Shaping a minibinder against a Mycobacterium polyketide cyclase

A phenylalanine in a short break between two helical stretches is the landmark of this site on a Mycobacterium polyketide cyclase. The binder has 79 residues, and every substitution below is made in it. All structures and binding effects here are computed, and none is measured.

Target: MHTYENWPQGNRPADVKAYFKDEIDIDAPTSTVWSWLSRPALYPYWYKGWPKVDFSTSKDAQLGPGDTFVAYVKGMKSPTNVIDFEPEHTIAWTGKRFGVRGVHSWVLAGNANSTLVVTEETLRGVLPSMFPKVFINAGHQMHRHWLKQLKAISEIMPYDRSLSVEDIYRMSYPSK

Starting binder: MEEYKVIEVKEVEKGGGTFYIIEVYDIDDDEDVLIVYDKEKKKLYFSDADDPDDYEEFDPENIPEFVKSLSKLFKKYAK

Backbone model:
Amino acid sequence: MHTYENWPQGNRPADVKAYFKDEIDIDAPTSTVWSWLSRPALYPYWYKGWPKVDFSTSKDAQLGPGDTFVAYVKGMKSPTNVIDFEPEHTIAWTGKRFGVRGVHSWVLAGNANSTLVVTEETLRGVLPSMFPKVFINAGHQMHRHWLKQLKAISEIMPYDRSLSVEDIYRMSYPSK
Amino acid sequence: MEEYKVIEVKEVEKGGGTFYIIEVYDIDDDEDVLIVYDKEKKKLYFSDADDPDDYEEFDPENIPEFVKSLSKLFKKYAK
């Protein structure tokens, strides 16, 4: 079983009413999948629907332990903080909005040929407690989309610093 | 395992619109949260009760289910 095991107390699956898990098989090495997953500055160029913003940070910047970034949940900004980080294997981060506190985990299991990606999220707080079905359904929709986009870019090639953001965009949005 | 406590539920008419306003105490975070539903525009807003002008709009796919749940809360707590 390839699920996340280091949930903070209060945000374990058993602690919350809104928990969801999704997974996908990717025909690419774990190192390739990791190269895209760990670089949120690049998401606008391959994750269809991620807001395009002015990037002053380096596109080469890989997340590390304790790093922060801004995720987008249904178009809403969600400041995030990396709380667990094991290169090419595990990453988990927190997200916070009024009435919602989330922990979002990723586990990669695979080899040089293929990767199983398992992503899970627990949501605590007043809103997921009052409306768990709404948050679970929206969460599945968002995570399944995320997994499909990650699969698509990972099965083309790994991130490489010679790629421009325009190259990445063209790979994800091929011309007719 | 109680995560929240409903403080106040009211229906308010302002500027030609009707709003459900629910104040909820978030026990774990020790903060008050406002949930506001604009019935005319069919939009949900969330904010800190101490700073209601700093709100976030939430546009869930299942607005009718939210309205149903809010109506039940209104009937339960609006006394």
């Amino acid at each position: 079983m390839h699920t996340y095991e280091n949930w903070p107390q209060g945000n374990r699956p058993a602690d919350v009413k809104a928990y969801f898990k999704d997974e996908i098989d990717i025909d690419a090495p774990t190192s390739t999948v990791w190269s895209w997953l760990s670089r949120p500055a690049l998401y606008p160029y391959w994750y269809k629907g991620w807001p395009k913003v002015d990037f002053s940070t380096s596109k080469d910047a890989q997340l590390g332990p304790g790093d922060t970034f801004v995720a987008y949940v249904k178009g809403m900004k969600s400041p995030t903080n990396v709380i667990d980080f094991e290169p090419e294997h595990t990453i988990a981060w927190t997200g916070k909005r009024f009435g919602v506190r989330g922990v979002h985990s990723w586990v990669l299991a695979g080899n040089a040929n293929s990767t199983l990606v398992v992503t899970e999220e627990t949501l605590r707080g007043v809103l997921p407690s009052m409306f768990p079905k709404v948050f679970i359904n929206a969460g599945h929709q968002m995570h399944r989309h995320w997994l499909k986009q990650l699969k698509a870019i990972s099965e083309i090639m790994p991130y490489d610093r010679s790629l421009s953001v325009e190259d990445i965009y063209r790979m994800s949005y091929p011309s007719k | 395992m109680e995560e929240y406590k409903v403080i106040e539920v009211k229906e308010v008419e302002k500027g030609g619109g009707t709003f459900y306003i629910i104040e909820v105490y978030d026990i774990d975070d020790d903060e008050d949260v406002l949930i506001v539903y604009d019935k005319e525009k069919k939009k949900l807003y969330f904010s800190d009760a101490d700073d209601p002008d700093d709100y976030e709009e939430f546009d869930p796919e299942n607005i009718p289910e939210f309205v149903k749940s809010l109506s039940k809360l209104f009937k339960k707590y609006a006394k």

Each trial is compared with the reference, meaning the best design so far, which is initially the starting binder.

Trial 1. Introducing p.Asp48Pro/p.Glu56Val/p.Phe66Met lowers predicted affinity. In the reference, Asp48 lies against target Phe98, Glu56 forms a salt bridge with target Arg97, and Phe66 meets target Phe131 and Val134. The variant cannot be placed confidently, so its contacts are unknown and no one substitution can be blamed.

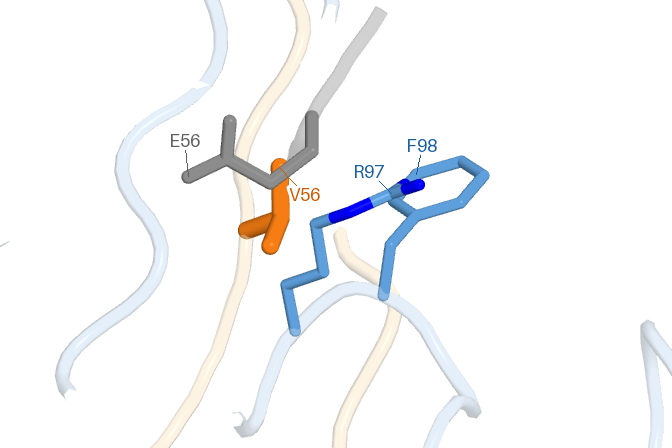
The p.Glu56Val substitution near target Arg97 and Phe98, with the old side chain gray, the new one orange and target residues blue. Throughout, dashed lines are the polar contacts of just the one model drawn; the text goes by what most predictions agree on, which may be fewer bonds.

Trial 2. Next is p.Tyr4Arg/p.Glu57Met, and predicted affinity worsens. Tyr4, on the binder's first strand, covers target Val126, Ser129 and Met130, while Glu57 only grazes target Met76. No reliable pose emerges. Putting a charge in place of a ring on that greasy helix is the likelier problem, though it is not tested alone.

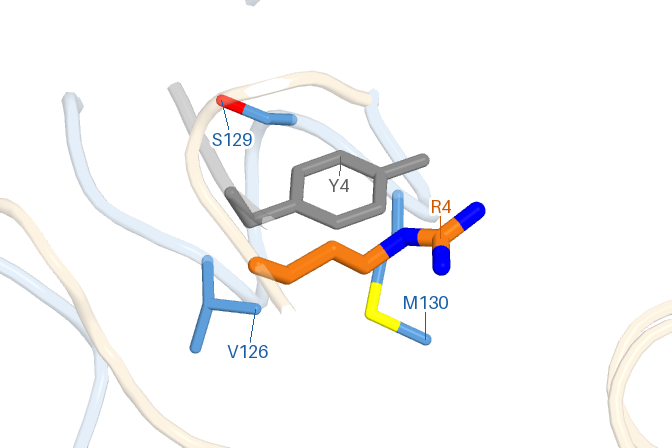
The p.Tyr4Arg substitution with target Val126, Ser129 and Met130.

Trial 3. What p.Ile35Glu produces is weaker predicted binding. Ile35, on the third strand, rests on target Leu127 and Met130. The variant's placement is uncertain, but burying a carboxylate against these nonpolar side chains would probably be costly.

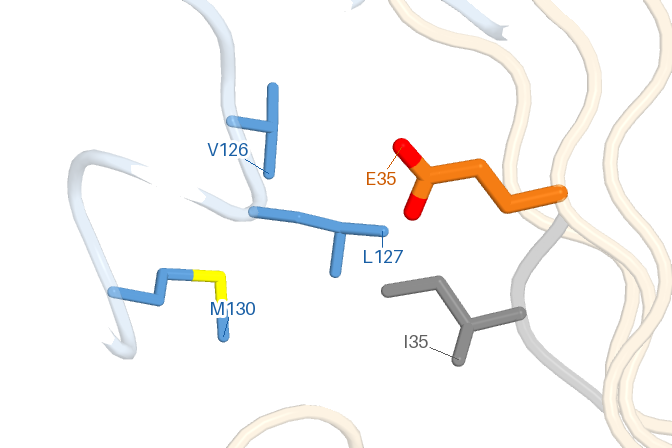
The p.Ile35Glu substitution with target Val126, Leu127 and Met130.

Trial 4. The p.Ser47Glu/p.Glu57Asp/p.Phe66Arg variant is expected to bind less tightly than the reference. Ser47 and Glu57 merely brush target Phe98 and Met76, respectively. The main contact at stake is that of helix residue Phe66 with target Phe131 and Val134. Arginine seems a poor match there, but with three changes and no dependable pose, that is an inference.

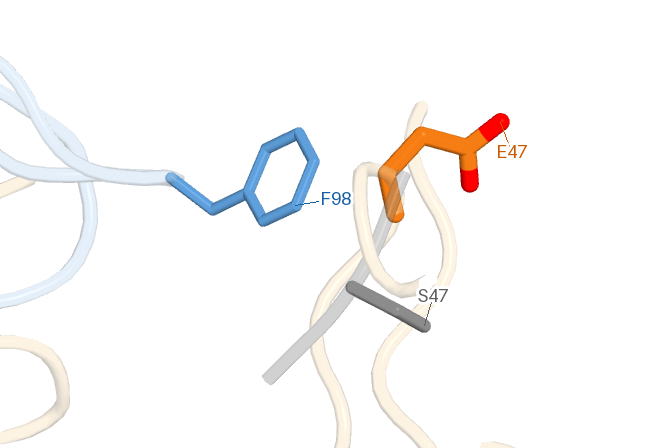
The p.Ser47Glu substitution near target Phe98, with the variant overlaid on the earlier pose.

Trial 5. When p.Ile35Leu is introduced, predicted binding declines. Leucine is as nonpolar as the isoleucine facing target Leu127 and Met130, yet it yields no convincing complex. Taken with the glutamate result, this suggests that shape matters as well as polarity. Isoleucine branches next to the backbone, which also suits a strand.

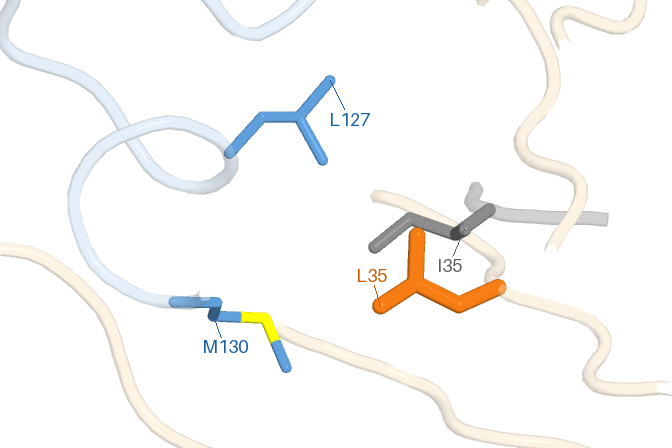
The p.Ile35Leu substitution with target Leu127 and Met130.

Trial 6. For p.Asp26Pro/p.Val33Tyr/p.Glu61Asp, the model expects binding to fall. In the reference, Asp26 skims target Gly99, Gly125 and Val126, Val33 sits on that same valine, and Glu61 hydrogen-bonds to target Gln141. The new pose is unresolved. Proline could disrupt its strand, tyrosine could crowd the valine, or aspartate could fall short of the glutamine.

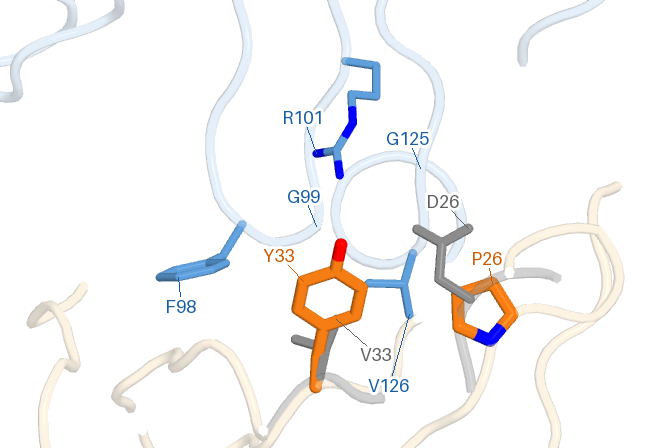
The p.Val33Tyr and p.Asp26Pro substitutions overlaid on the earlier pose, near target Phe98, Gly99, Arg101, Gly125 and Val126.

Trial 7. Introducing p.Glu3Tyr/p.Asn62Tyr raises predicted affinity. Glu3 hydrogen-bonds to target Ser129, whereas Tyr3 bonds to the backbone of target Asp15 and leans on Arg124. Asn62 hardly reaches target Val134 and Asn137, but Tyr62 lies against Lys74 and Ala138. Binder Glu2 also gains a salt bridge with target Lys17, while Glu56 loses its bridge to Arg97. The rings plausibly add buried surface at the edges of the site, though their shares cannot be separated. This variant becomes the reference.

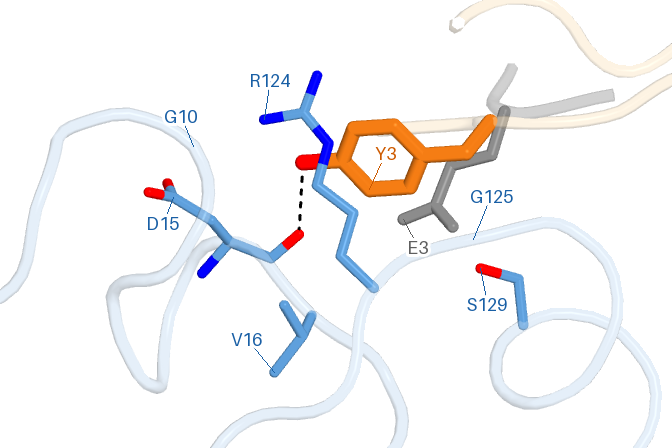
The p.Glu3Tyr substitution with target Gly10, Asp15, Arg124 and Ser129.

Trial 8. With p.Asp29Asn/p.Glu61Trp, predicted affinity worsens. Asp29's salt bridge with target Arg101 becomes a neutral hydrogen bond. Glu61, which in this reference pairs with target Lys74, becomes a ring resting on Lys74 and Ala138. Binder Glu2 also loses target Lys17, and Ile35 loses Met130. The added bulk apparently does not repay these losses.

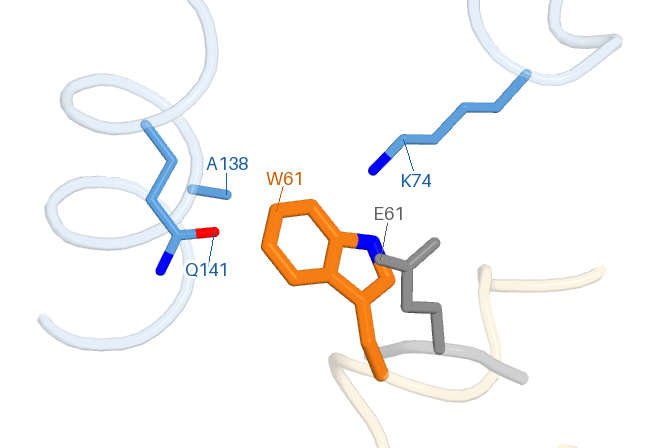
The p.Glu61Trp substitution with target Lys74, Ala138 and Gln141.

Trial 9. What p.Asp48Gln produces is tighter predicted binding. Asp48, on the fourth strand, now only grazes target Phe98, while the longer, neutral glutamine settles against the ring. The pose shifts: binder Asp28 gains a backbone hydrogen bond to target Arg101 and Leu44 reaches Phe131, although Ile35 leaves Leu127. This lone substitution earns the credit, possibly in part through the repositioning, and it joins the reference.

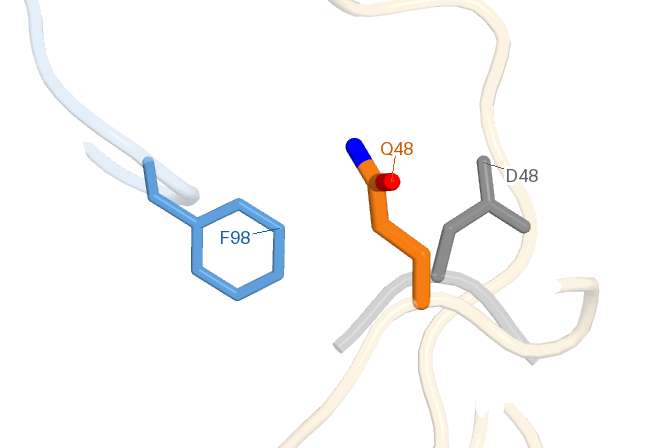
The p.Asp48Gln substitution beside target Phe98.

Trial 10. The p.Asp28Gly/p.Gln48Tyr/p.Glu61Gln variant is predicted to bind less tightly than the reference. Loop residue Asp28 holds target Arg101 and forms a salt bridge with Arg124, while glycine makes no lasting contact. Tyr48 keeps target Phe98 and adds a hydrogen bond to Arg101. Position 61 slips off target Val134 to skim Lys74 and Gln141 as the pose moves. Losing the acidic anchor is a plausible cause, but it is not isolated.

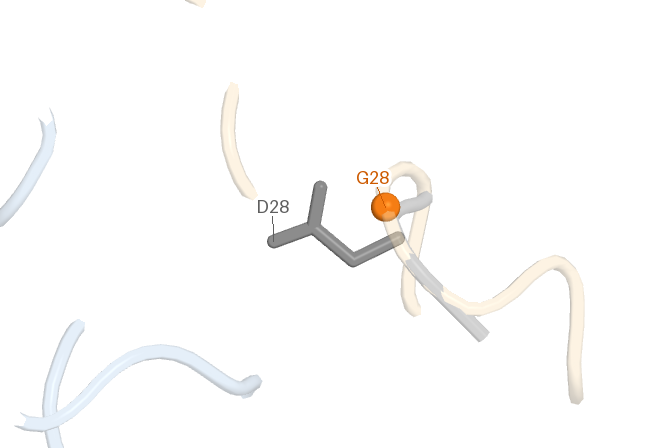
The p.Asp28Gly substitution, with the old binder overlaid on the new pose and no target residue close enough to draw.

Trial 11. When p.Ser47Trp/p.Tyr62Trp is introduced, modelled binding declines. Neither residue at position 47 engages the target steadily. Tyr62 now contacts target Phe131, Val134 and Phe135, whereas Trp62 meets Lys74, Val134 and Ala138. In the shifted pose, binder Leu44 also loses target Phe131 and Val33 loses Phe98. Reduced contact with these phenylalanines may explain the decline.

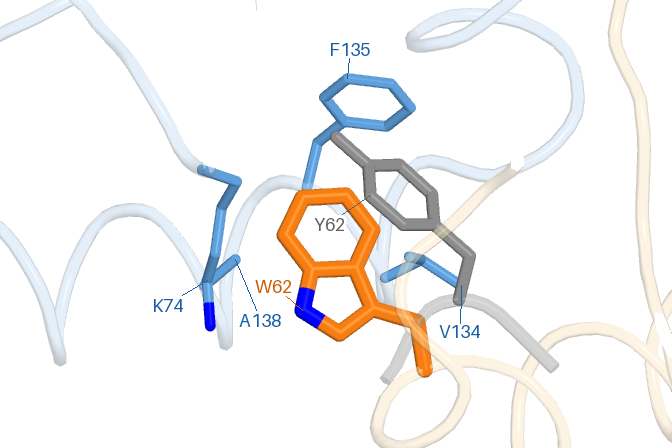
The p.Tyr62Trp substitution near target Lys74, Val134, Phe135 and Ala138, with the old binder overlaid on the new pose.

Trial 12. For p.Asp28Glu/p.Gln48Pro/p.Phe66Met, the model expects binding to hold about level. Glu28 gives up the backbone hydrogen bond but forms salt bridges with both target Arg101 and Arg124. Pro48 stays on target Phe98, and Met66 keeps Phe131 while adding Val134. The pose shifts, and gains may offset losses. Pro48 and Met66, both present in trial 1, are evidently tolerable in this setting. The reference is unchanged.

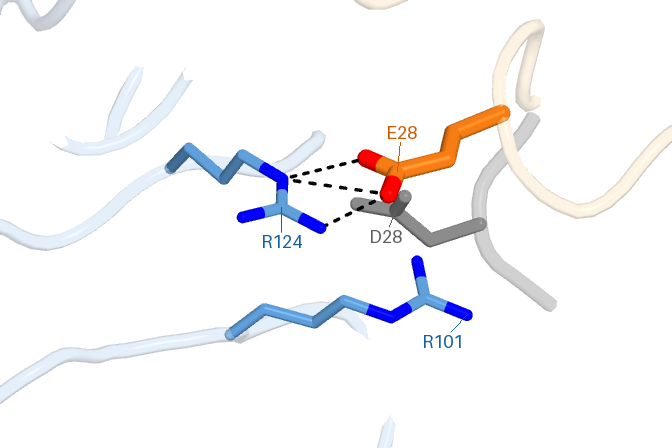
The p.Asp28Glu substitution with target Arg101 and Arg124.

Trial 13. Introducing p.Val33Lys/p.Ile35Leu sharply lowers predicted affinity. In the reference, Val33 touches target Phe98 and Ile35 touches Met130. The variant has no trustworthy pose. Leu35 already fared poorly alone, and lysine probably compounds this by bringing charge to a nonpolar patch.

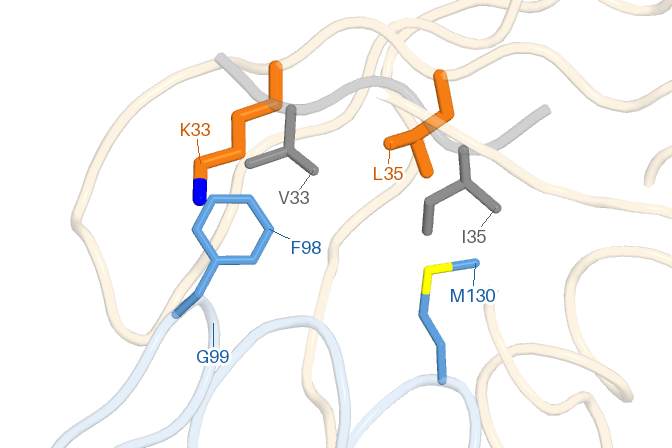
The p.Val33Lys and p.Ile35Leu substitutions overlaid on the earlier pose, near target Phe98, Gly99 and Met130.

Trial 14. With p.Asp54Asn/p.Glu56Ile/p.Phe66Met, predicted affinity improves. Position 54 has no steady target contact before or after, and Met66 takes over Phe66's place on target Phe131. Glu56 has no regular partner in the reference, whereas Ile56, on the fifth strand, reaches target Met76. Binder Glu2 also regains target Lys17, while Leu44 and Phe58 leave Phe131. The new nonpolar contact at 56 is an attractive explanation, though unproven. All three substitutions enter the reference.

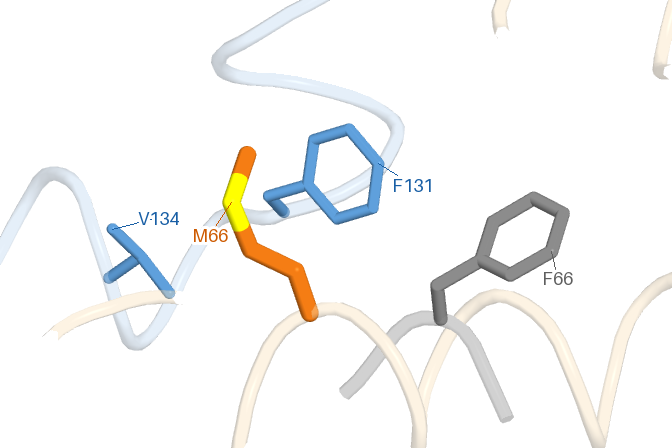
The p.Phe66Met substitution with target Phe131 and Val134.

Trial 15. What p.Leu73Phe produces is far weaker predicted binding. Leu73, on the binder's helix, fits against target Met130. The variant cannot be positioned reliably. Since both side chains are nonpolar, the larger, rigid ring may crowd the interface or the binder's own core.

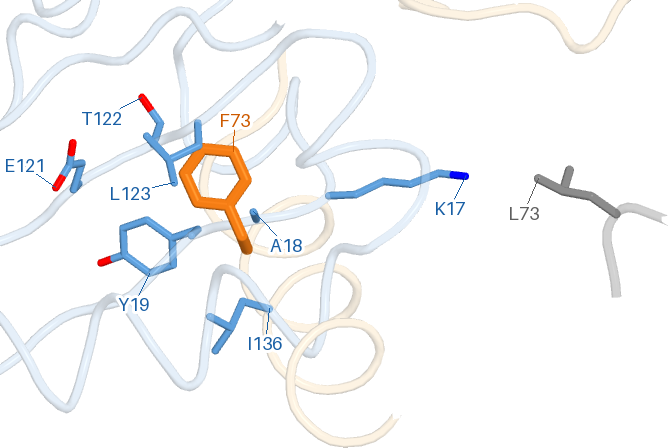
The p.Leu73Phe substitution overlaid on the earlier pose, with target Lys17, Tyr19, Leu123 and Ile136 among the residues drawn.

Trial 16. The p.Asp26Ala/p.Ile56Val variant is expected to bind much less tightly than the reference. Asp26 now rests on target Val126 and Ile56 on Met76. Both replacements are shorter and might leave gaps, but without a credible pose, the contacts cannot explain so large a drop.

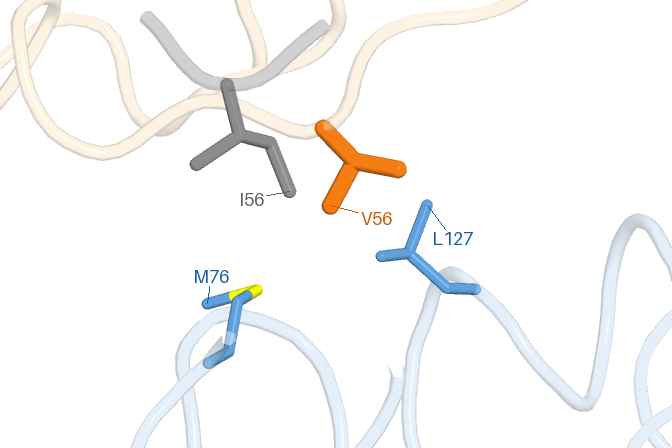
The p.Ile56Val substitution overlaid on the earlier pose, near target Met76 and Leu127.

The best design overall comes from trial 14 and carries p.Glu3Tyr/p.Asp48Gln/p.Asp54Asn/p.Glu56Ile/p.Asn62Tyr/p.Phe66Met. It is predicted to bind far better than the starting binder, and its interface is modelled with confidence.

Final binder: MEYYKVIEVKEVEKGGGTFYIIEVYDIDDDEDVLIVYDKEKKKLYFSQADDPDNYIEFDPEYIPEMVKSLSKLFKKYAK

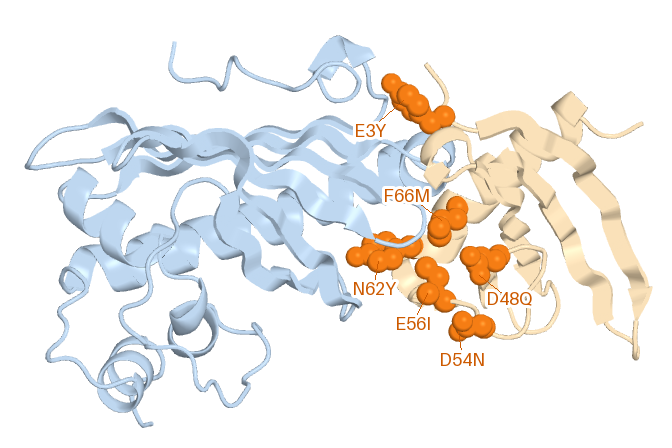
The whole final complex, with the target pale blue, the binder pale orange and side chains that differ from the start as orange spheres.

The predictions favor a closely fitted nonpolar center over target Val126, Leu127, Met130 and Phe131. Binder Tyr4, Val24, Val33, Ile35, Phe46 and Phe58 cover it from the strands, and Met66, Leu70 and Leu73 from the helix. Beside it, they favor neutral Gln48 on target Phe98 and, less certainly, Ile56 on Met76.

At the edges, the favored design has tyrosines at 3 and 62, which combine packing with hydrogen bonds. Its acids face the target's basic residues: Asp28 and Asp29 toward Arg124 and Arg101, Glu2 toward Lys17, and Asp59 toward Lys74.

The clearest things to avoid, each tested alone, are glutamate or leucine at 35 and phenylalanine at 73. Evidence from combined substitutions also argues against positive charge at 4, 33 or 66, removing the acids at 28 or 29, tryptophan at 61 or 62, and shortening 26 and 56 together.